# Side-chain swaps in a nanobody against a bacterial corrinoid adenosyltransferase

The surface covered by this nanobody combined helices, short strands and loops of its target, a bacterial corrinoid adenosyltransferase. It offered charged groups, hydrophobic side chains and exposed backbone. Every structure and binding outcome described here was predicted by computer, and none was measured.

Target sequence: MTKKDKVMTRGGDKGETSLVDGSRIAKSSLRVNAYGTVDELNSVLGLVRCENLPDGLNDKILQLQNELFDLGCELATPAESAMAKNIPNVRQQQVDLLEQWLQETNDQLEPAGTFVLPGGSRASAALHLARTVTRRCERQLVALVESGEQINPCCLKFLNRLSDLCFVWARQCNDNGRSDVRWQPGPHIDD

Starting nanobody: QVQLQESGGGLEQPGGSLRLSCATSGVTVSNAIMGWYRQAPGKQRELVATFSFRGKGNYADFVEGRFTISRDNAKNTVYLQMNGLRPEDTAVYYCHAAGIGLGSLEWLHYWGQGTQVTVSS

Predicted starting complex, target first:
């Protein structure tokens, strides 16, 4: 017999959801907003992986998707919960790896000279979207921290580095910056 | 339907052993955080052990190395090996599953009916 997965639960019909420890929380809460936006970021990275990417980049993004799923689960786990030990935590070594990838990628880019507009290749455009969604994840995580929640500092560091990494990967996907679309301040303003 | 069916409880002497089983259907034990909880009369339900997605057992401090959680994916079954039983281990033991809904970020929680463990004083 074929097992069927349960998709619809109706447990959220009253504007609440369950955290990993079974506690109920409003879907509008800072915590739900934070990990919900991490899920959105992960979905955008899924779209990036649909594009034609430089060799090796697809696998790195898949690794990041697994790590972002873990990060989302960590954000859904109050620090004092007995369930906290079951959830992978973002570690400094993961942040360090993003820094390494960022440096290696950036070293091969053509100098930009000016600000870069989102666009160019399809992969670059999608990575710029991922960059901005990552920045929103950061803002929501900062709000969660400021509300008094105990949050692993590596989560914010990871997101911060990831937004920069998405930027340099977006440039990488524009022939290492050679086909970037560059900002021209006030191009239609006559003095 | 998700069903969690515990078995293996019973009466035991201090220092004895029991093996609890949780036969599970409707959720795959490798895709959930599986756990054992216990509740003594008049007390709150408390976590005993969990088995993480990565296959790591985690235990409450009071376990003190006496219990081992394990999983058999082929049988879709989770176990709690209880050694060195003490009278204070007397409780109803519940199997628990926490999984993520396949179209949502909502955590779904399922409980068994419980199995009685009694350790004579």

Residues are numbered sequentially along each chain, without an antibody numbering scheme. Each mutant was made from, and compared with, the best design so far, called the incumbent. All swaps were in the nanobody, and the starting design was the first incumbent.

## 1. Ile100Leu

Ile100Leu left the predicted affinity about the same, and the incumbent stayed. Both isomers packed against target Phe69 from CDR3, suggesting that the ring accepted a hydrophobic partner regardless of where it branched.

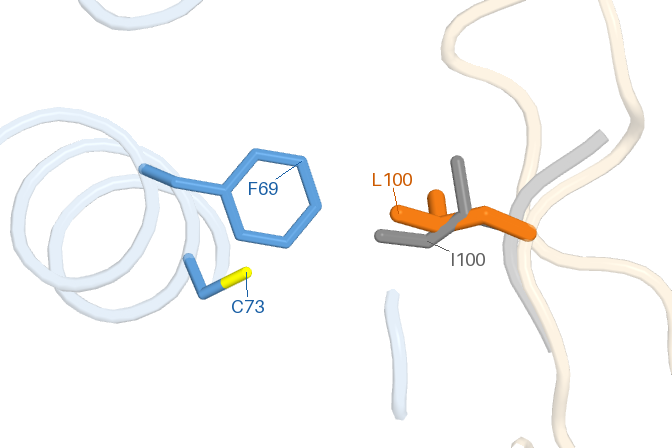
Ile100Leu beside target Phe69 and Cys73, with the old side chain gray, the new one orange and target residues blue. In every panel, a dashed line is a polar contact in that particular model; the text counts only contacts that most of the models share.

## 2. Tyr110Trp

With Tyr110Trp, the modelled interface was no better or worse, and the swap was dropped. The CDR3 tyrosine only grazed target Lys6, and tryptophan found no steady partner. The larger ring apparently had nothing to cover.

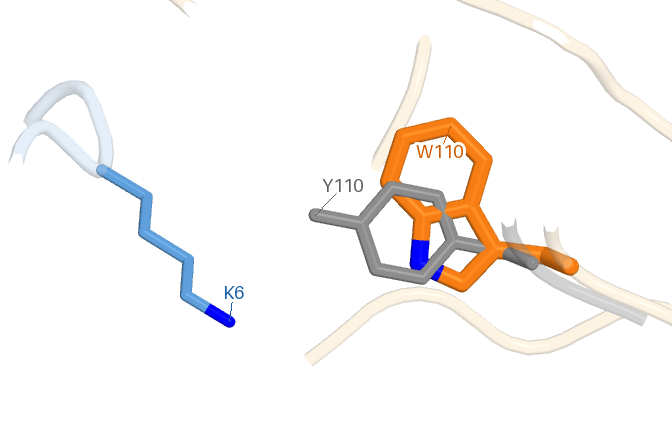
Tyr110Trp with target Lys6.

## 3. Leu105Gly

Leu105Gly tied with the incumbent by the score and was not kept. Removing this CDR3 side chain ended its packing on target Tyr35 and Asp39, and nanobody Trp107 lost its backbone hydrogen bond to target Ser18. Nanobody Glu106, however, gained a salt bridge with target Lys27, which may have offset the losses.

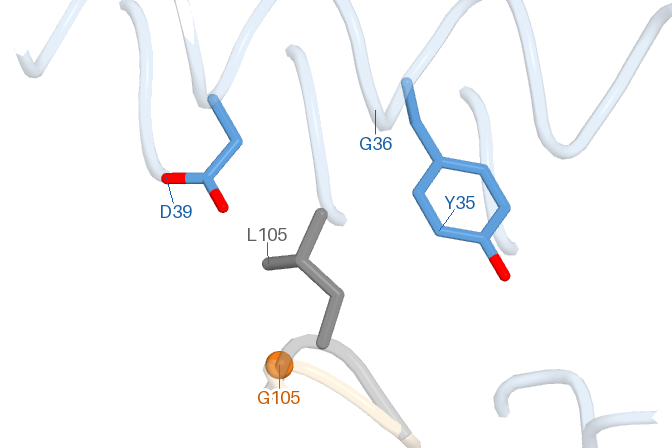
Leu105Gly with target Tyr35, Gly36 and Asp39.

## 4. Thr50Met

Thr50Met decreased the predicted affinity and was discarded. The CDR2 threonine had hydrogen-bonded to target Asn86. Methionine is longer and lacks the hydroxyl, and either difference could have mattered, but the mutant could not be placed reliably enough to tell.

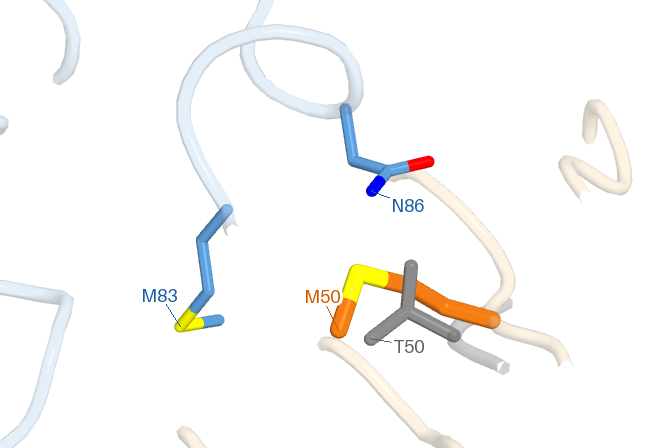
Thr50Met with target Met83 and Asn86.

## 5. Ile100Val

Ile100Val made no appreciable difference to the modelled interface, so isoleucine remained. Although one carbon shorter, valine still packed on target Phe69. With three aliphatic residues performing alike, this contact seemed undemanding about exact shape.

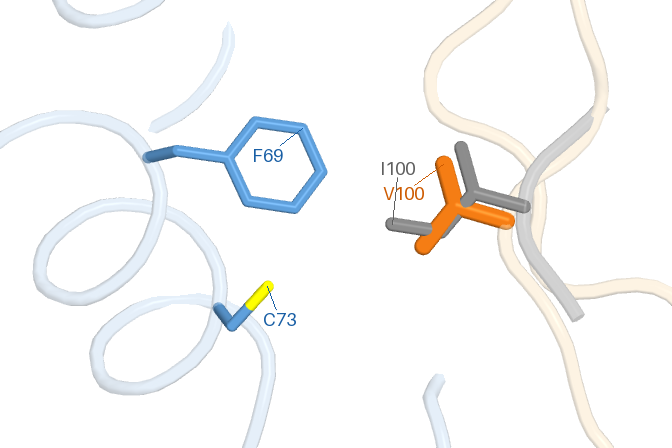
Ile100Val with target Phe69 and Cys73.

## 6. Ile33Tyr

After Ile33Tyr, the modelled interface deteriorated sharply, and the incumbent stood. Isoleucine in CDR1 had packed against target Met83 and Asn86, whereas the mutant had no dependable binding pose. A long, rigid phenol side chain was plausibly too bulky for that space.

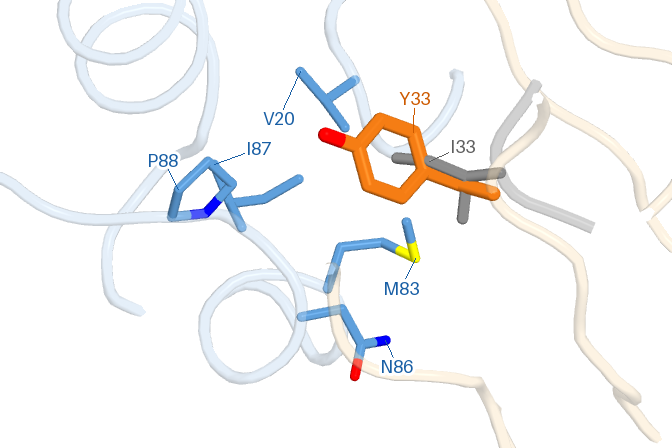
Ile33Tyr with target Val20, Met83, Asn86, Ile87 and Pro88.

## 7. Arg54Trp + His96Phe

Arg54Trp + His96Phe increased the predicted affinity and gave a new incumbent. Neither original residue had held a steady target contact. In CDR2, Trp54 now hydrogen-bonded to target Asp70 and packed against it and against Cys73, Asn86, Ile87 and Pro88. An indole suits such mixed surroundings because it combines a broad nonpolar face with an NH donor.

In CDR3, Phe96 packed on the nonpolar side chain of target Met83, while nanobody His109 moved a hydrogen bond from the backbone of target Leu19 to that of Val20. This mutant alone could not divide the credit between the swaps.

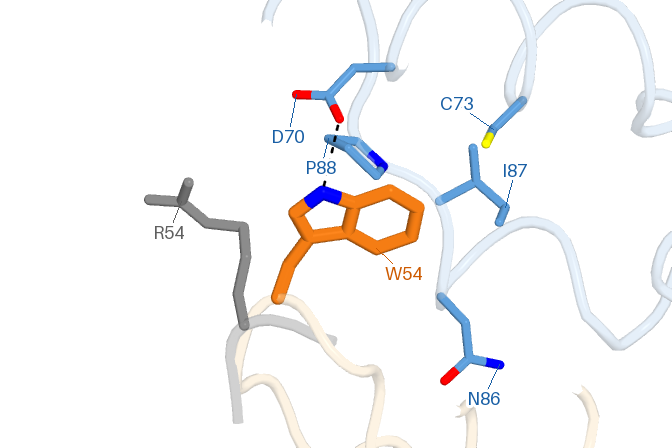
Arg54Trp with target Asp70, Cys73, Asn86, Ile87 and Pro88.

## 8. Leu108Tyr + His109Asn

The mutant Leu108Tyr + His109Asn was inferior by the score and was set aside. In CDR3, Tyr108 lay against target Lys6, whereas leucine had packed on Thr9. His109 had hydrogen-bonded to the backbone of target Val20 and Gly22 and packed on Asp21 and Gly22; the smaller asparagine kept only the Gly22 bond.

Nanobody Trp107 also lost its backbone bond to target Ser18. New hydrogen bonds from nanobody Leu102 and Tyr110 to target Lys6, and from Glu106 to target Thr9, apparently did not compensate. Either swap could have been responsible.

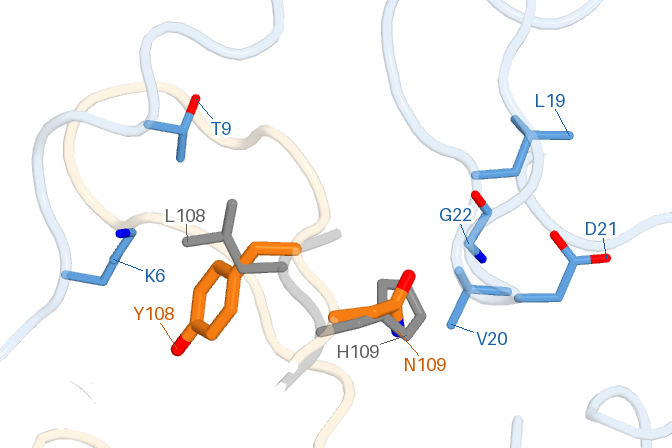
Leu108Tyr + His109Asn with target Lys6, Thr9 and Leu19 through Gly22.

## 9. Gly57Asp

The modelled interface improved with Gly57Asp, which joined the incumbent. Glycine had made no steady contact, and aspartate only brushed target Asn86, but its CDR2 neighbours changed. Ser52 gained a hydrogen bond to the backbone of target Asn86, and Lys56 packed on that residue and bonded to it through its own backbone. Nanobody Thr50 and Trp54 stopped packing on it. The benefit was probably indirect, through the way the loop sat.

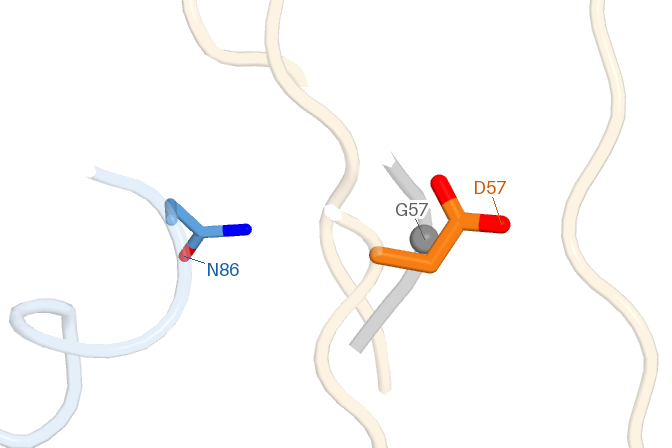
Gly57Asp with target Asn86.

## 10. Trp54Glu

Predicted affinity decreased steeply with Trp54Glu, so tryptophan was retained. Glutamate lost the bond to target Asp70 and the broad packing, keeping only a glancing contact with target Pro88. The pose shifted, and although nanobody Trp107 reached target Ile87, Ser52 and Lys56 lost their hydrogen bonds to target Asn86. Loss of the ring was the likely cause, perhaps compounded by bringing one carboxylate toward another.

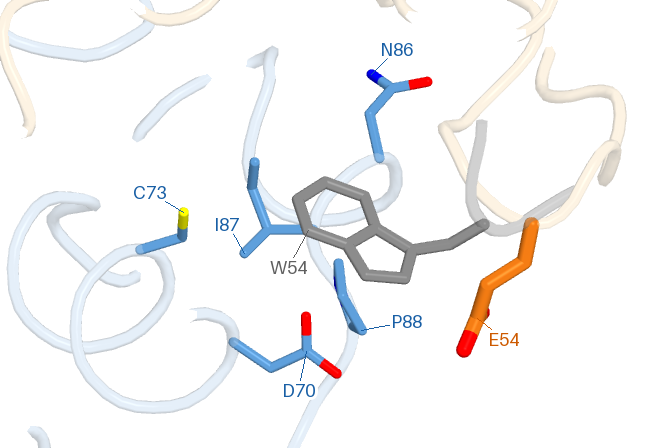
Trp54Glu with target Asp70, Cys73, Asn86, Ile87 and Pro88.

## 11. Asp57Asn

Asp57Asn proved inferior to the incumbent by the score and was not adopted. Asparagine brushed target Asn86 just as aspartate had, while nanobody Lys56 lost its packing on target Pro88. Since the two side chains are similar in shape, the negative charge may have helped position the loop, though the direct contacts did not explain the difference.

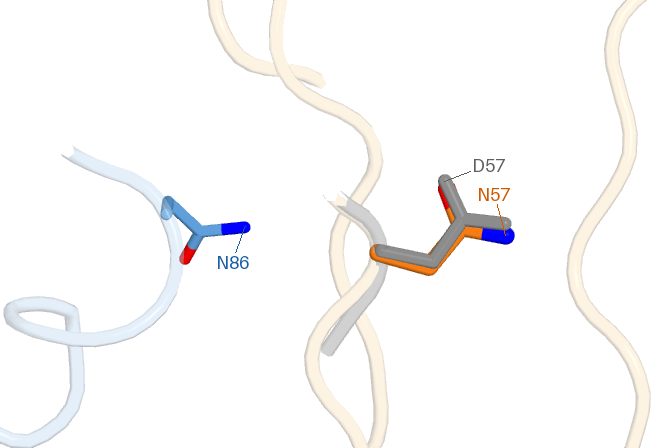
Asp57Asn with target Asn86.

## 12. Trp54Arg

Trp54Arg, a reversion, made the modelled interface deteriorate greatly and was rejected. Arginine formed a salt bridge with target Asp70 and packed on Pro88, but gave up the packing on Cys73 and Ile87. Nanobody Ser52 and Lys56 again lost their bonds to target Asn86, while Trp107 gained packing on target Ser18.

Because Phe96 was still present, this mutant isolated the value of Trp54. Both charges had now fared poorly here, suggesting that the site chiefly rewarded the broad ring.

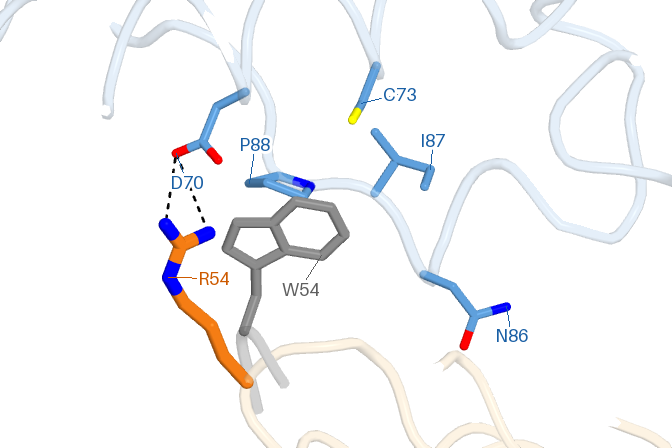
Trp54Arg with target Asp70, Cys73, Asn86, Ile87 and Pro88.

## 13. Asn58Gln + Ala98Val

Asn58Gln + Ala98Val brought a decrease in predicted affinity, and neither swap was carried forward. In CDR2, glutamine preserved the hydrogen bonds to target Asn86 and the Ala82 backbone and still lay against Lys85, but no longer packed on Asn86. In CDR3, alanine had barely reached target Val20 and Met83, whereas valine packed on Met83.

Nanobody Ile33 lost its own contact with that methionine, and Trp107 gained packing on target Ser18. The larger residues may have disturbed a close fit, but their effects could not be separated.

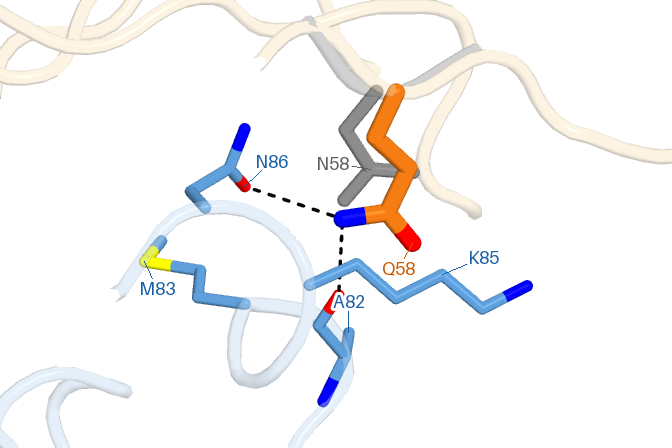
Asn58Gln with target Ala82, Met83, Lys85 and Asn86.

## 14. Trp54Arg + Asp57Ala

By the score, Trp54Arg + Asp57Ala was far inferior, and the incumbent remained. Arginine again paired with target Asp70 and packed on Pro88, this time close to the like charge of target Arg91. Ala57 made no steady contact. Nanobody Thr50 regained packing on target Asn86, but Ser52 and Lys56 lost their bonds to it. Trp54Arg alone had already caused a large drop, so alanine's effect remained uncertain.

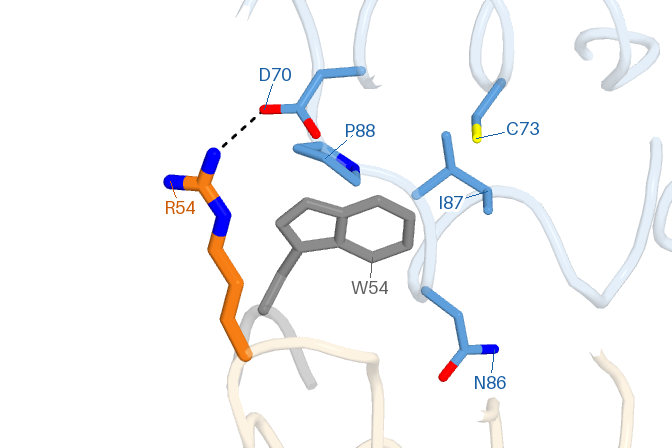
Trp54Arg with target Asp70, Cys73, Asn86, Ile87 and Pro88.

## 15. Phe51Pro

Phe51Pro produced a large decrease in predicted affinity and was not retained. The CDR2 phenylalanine had hardly touched target Asn86, yet the mutant yielded no trustworthy pose. Proline restricts the backbone and lacks an amide hydrogen, so it may have distorted the segment carrying nanobody Thr50 and Ser52.

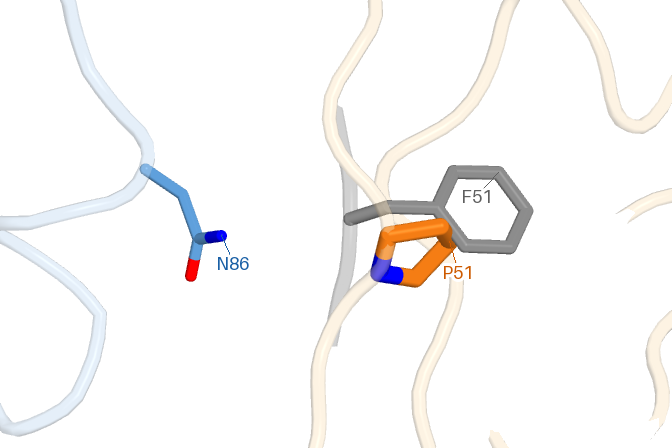
Phe51Pro laid onto the incumbent's pose, with target Asn86.

## 16. Phe53Met

Phe53Met was superior by the score and became the incumbent. Neither side chain at this CDR2 position made a steady target contact, so the contacts offered no explanation. An effect on the loop beside nanobody Trp54 was possible but unproven.

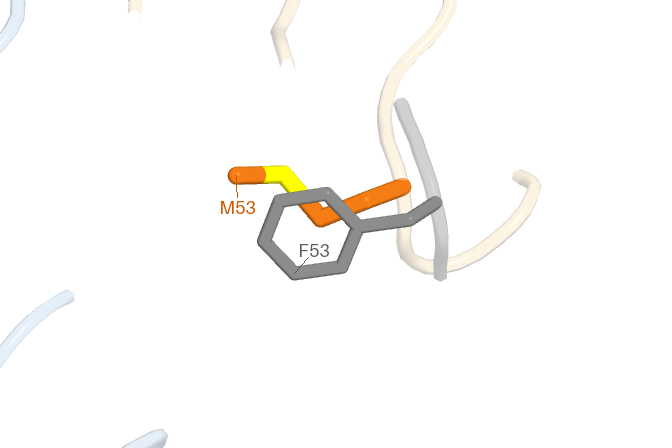
Phe53Met, with no target residue close enough to be drawn.

## What the predictions favored for this target

The best design carried Phe53Met + Arg54Trp + Gly57Asp + His96Phe. It was far superior to the start by the score, and its interface was predicted with confidence.

Final nanobody: QVQLQESGGGLEQPGGSLRLSCATSGVTVSNAIMGWYRQAPGKQRELVATFSMWGKDNYADFVEGRFTISRDNAKNTVYLQMNGLRPEDTAVYYCFAAGIGLGSLEWLHYWGQGTQVTVSS

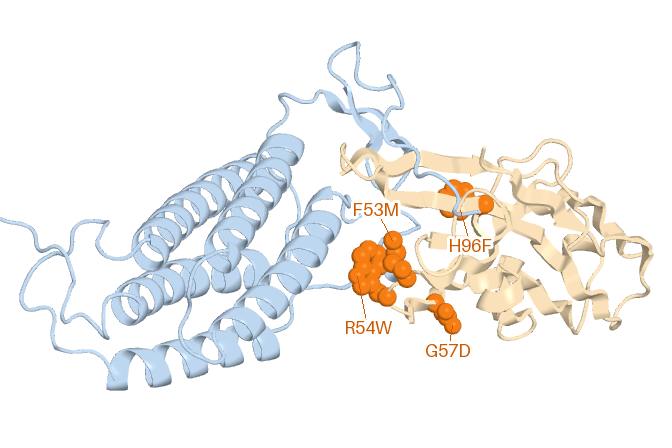
The final complex, with the target pale blue, the nanobody pale orange and side chains that differ from the start as orange spheres.

The predictions favored a CDR2 fitted closely around target Asn86, with hydrogen bonds from nanobody Thr50, Ser52, Asn58 and the Lys56 backbone, and compact packing from Ile33 in CDR1. The clearest preference was for tryptophan at nanobody position 54, bonding to target Asp70 while covering Cys73, Ile87 and Pro88. Aspartate at 57 and methionine at 53 seemed to help indirectly. Phe96 supplied a nonpolar partner for target Met83, although its separate contribution was untested.

In CDR3, Trp107 and His109 bonded to the target backbone at Ser18, Val20 and Gly22, Glu106 paired with target Arg24, and Leu108 packed on target Thr9. Nanobody position 100 accepted any of the aliphatic residues tried, and 105 and 110 also tolerated change.

The predictions disfavored a charged replacement for Trp54, even one forming a salt bridge, along with tyrosine at 33, methionine at 50, proline at 51 and asparagine at 57. They also argued against the paired swaps Leu108Tyr + His109Asn and Asn58Gln + Ala98Val.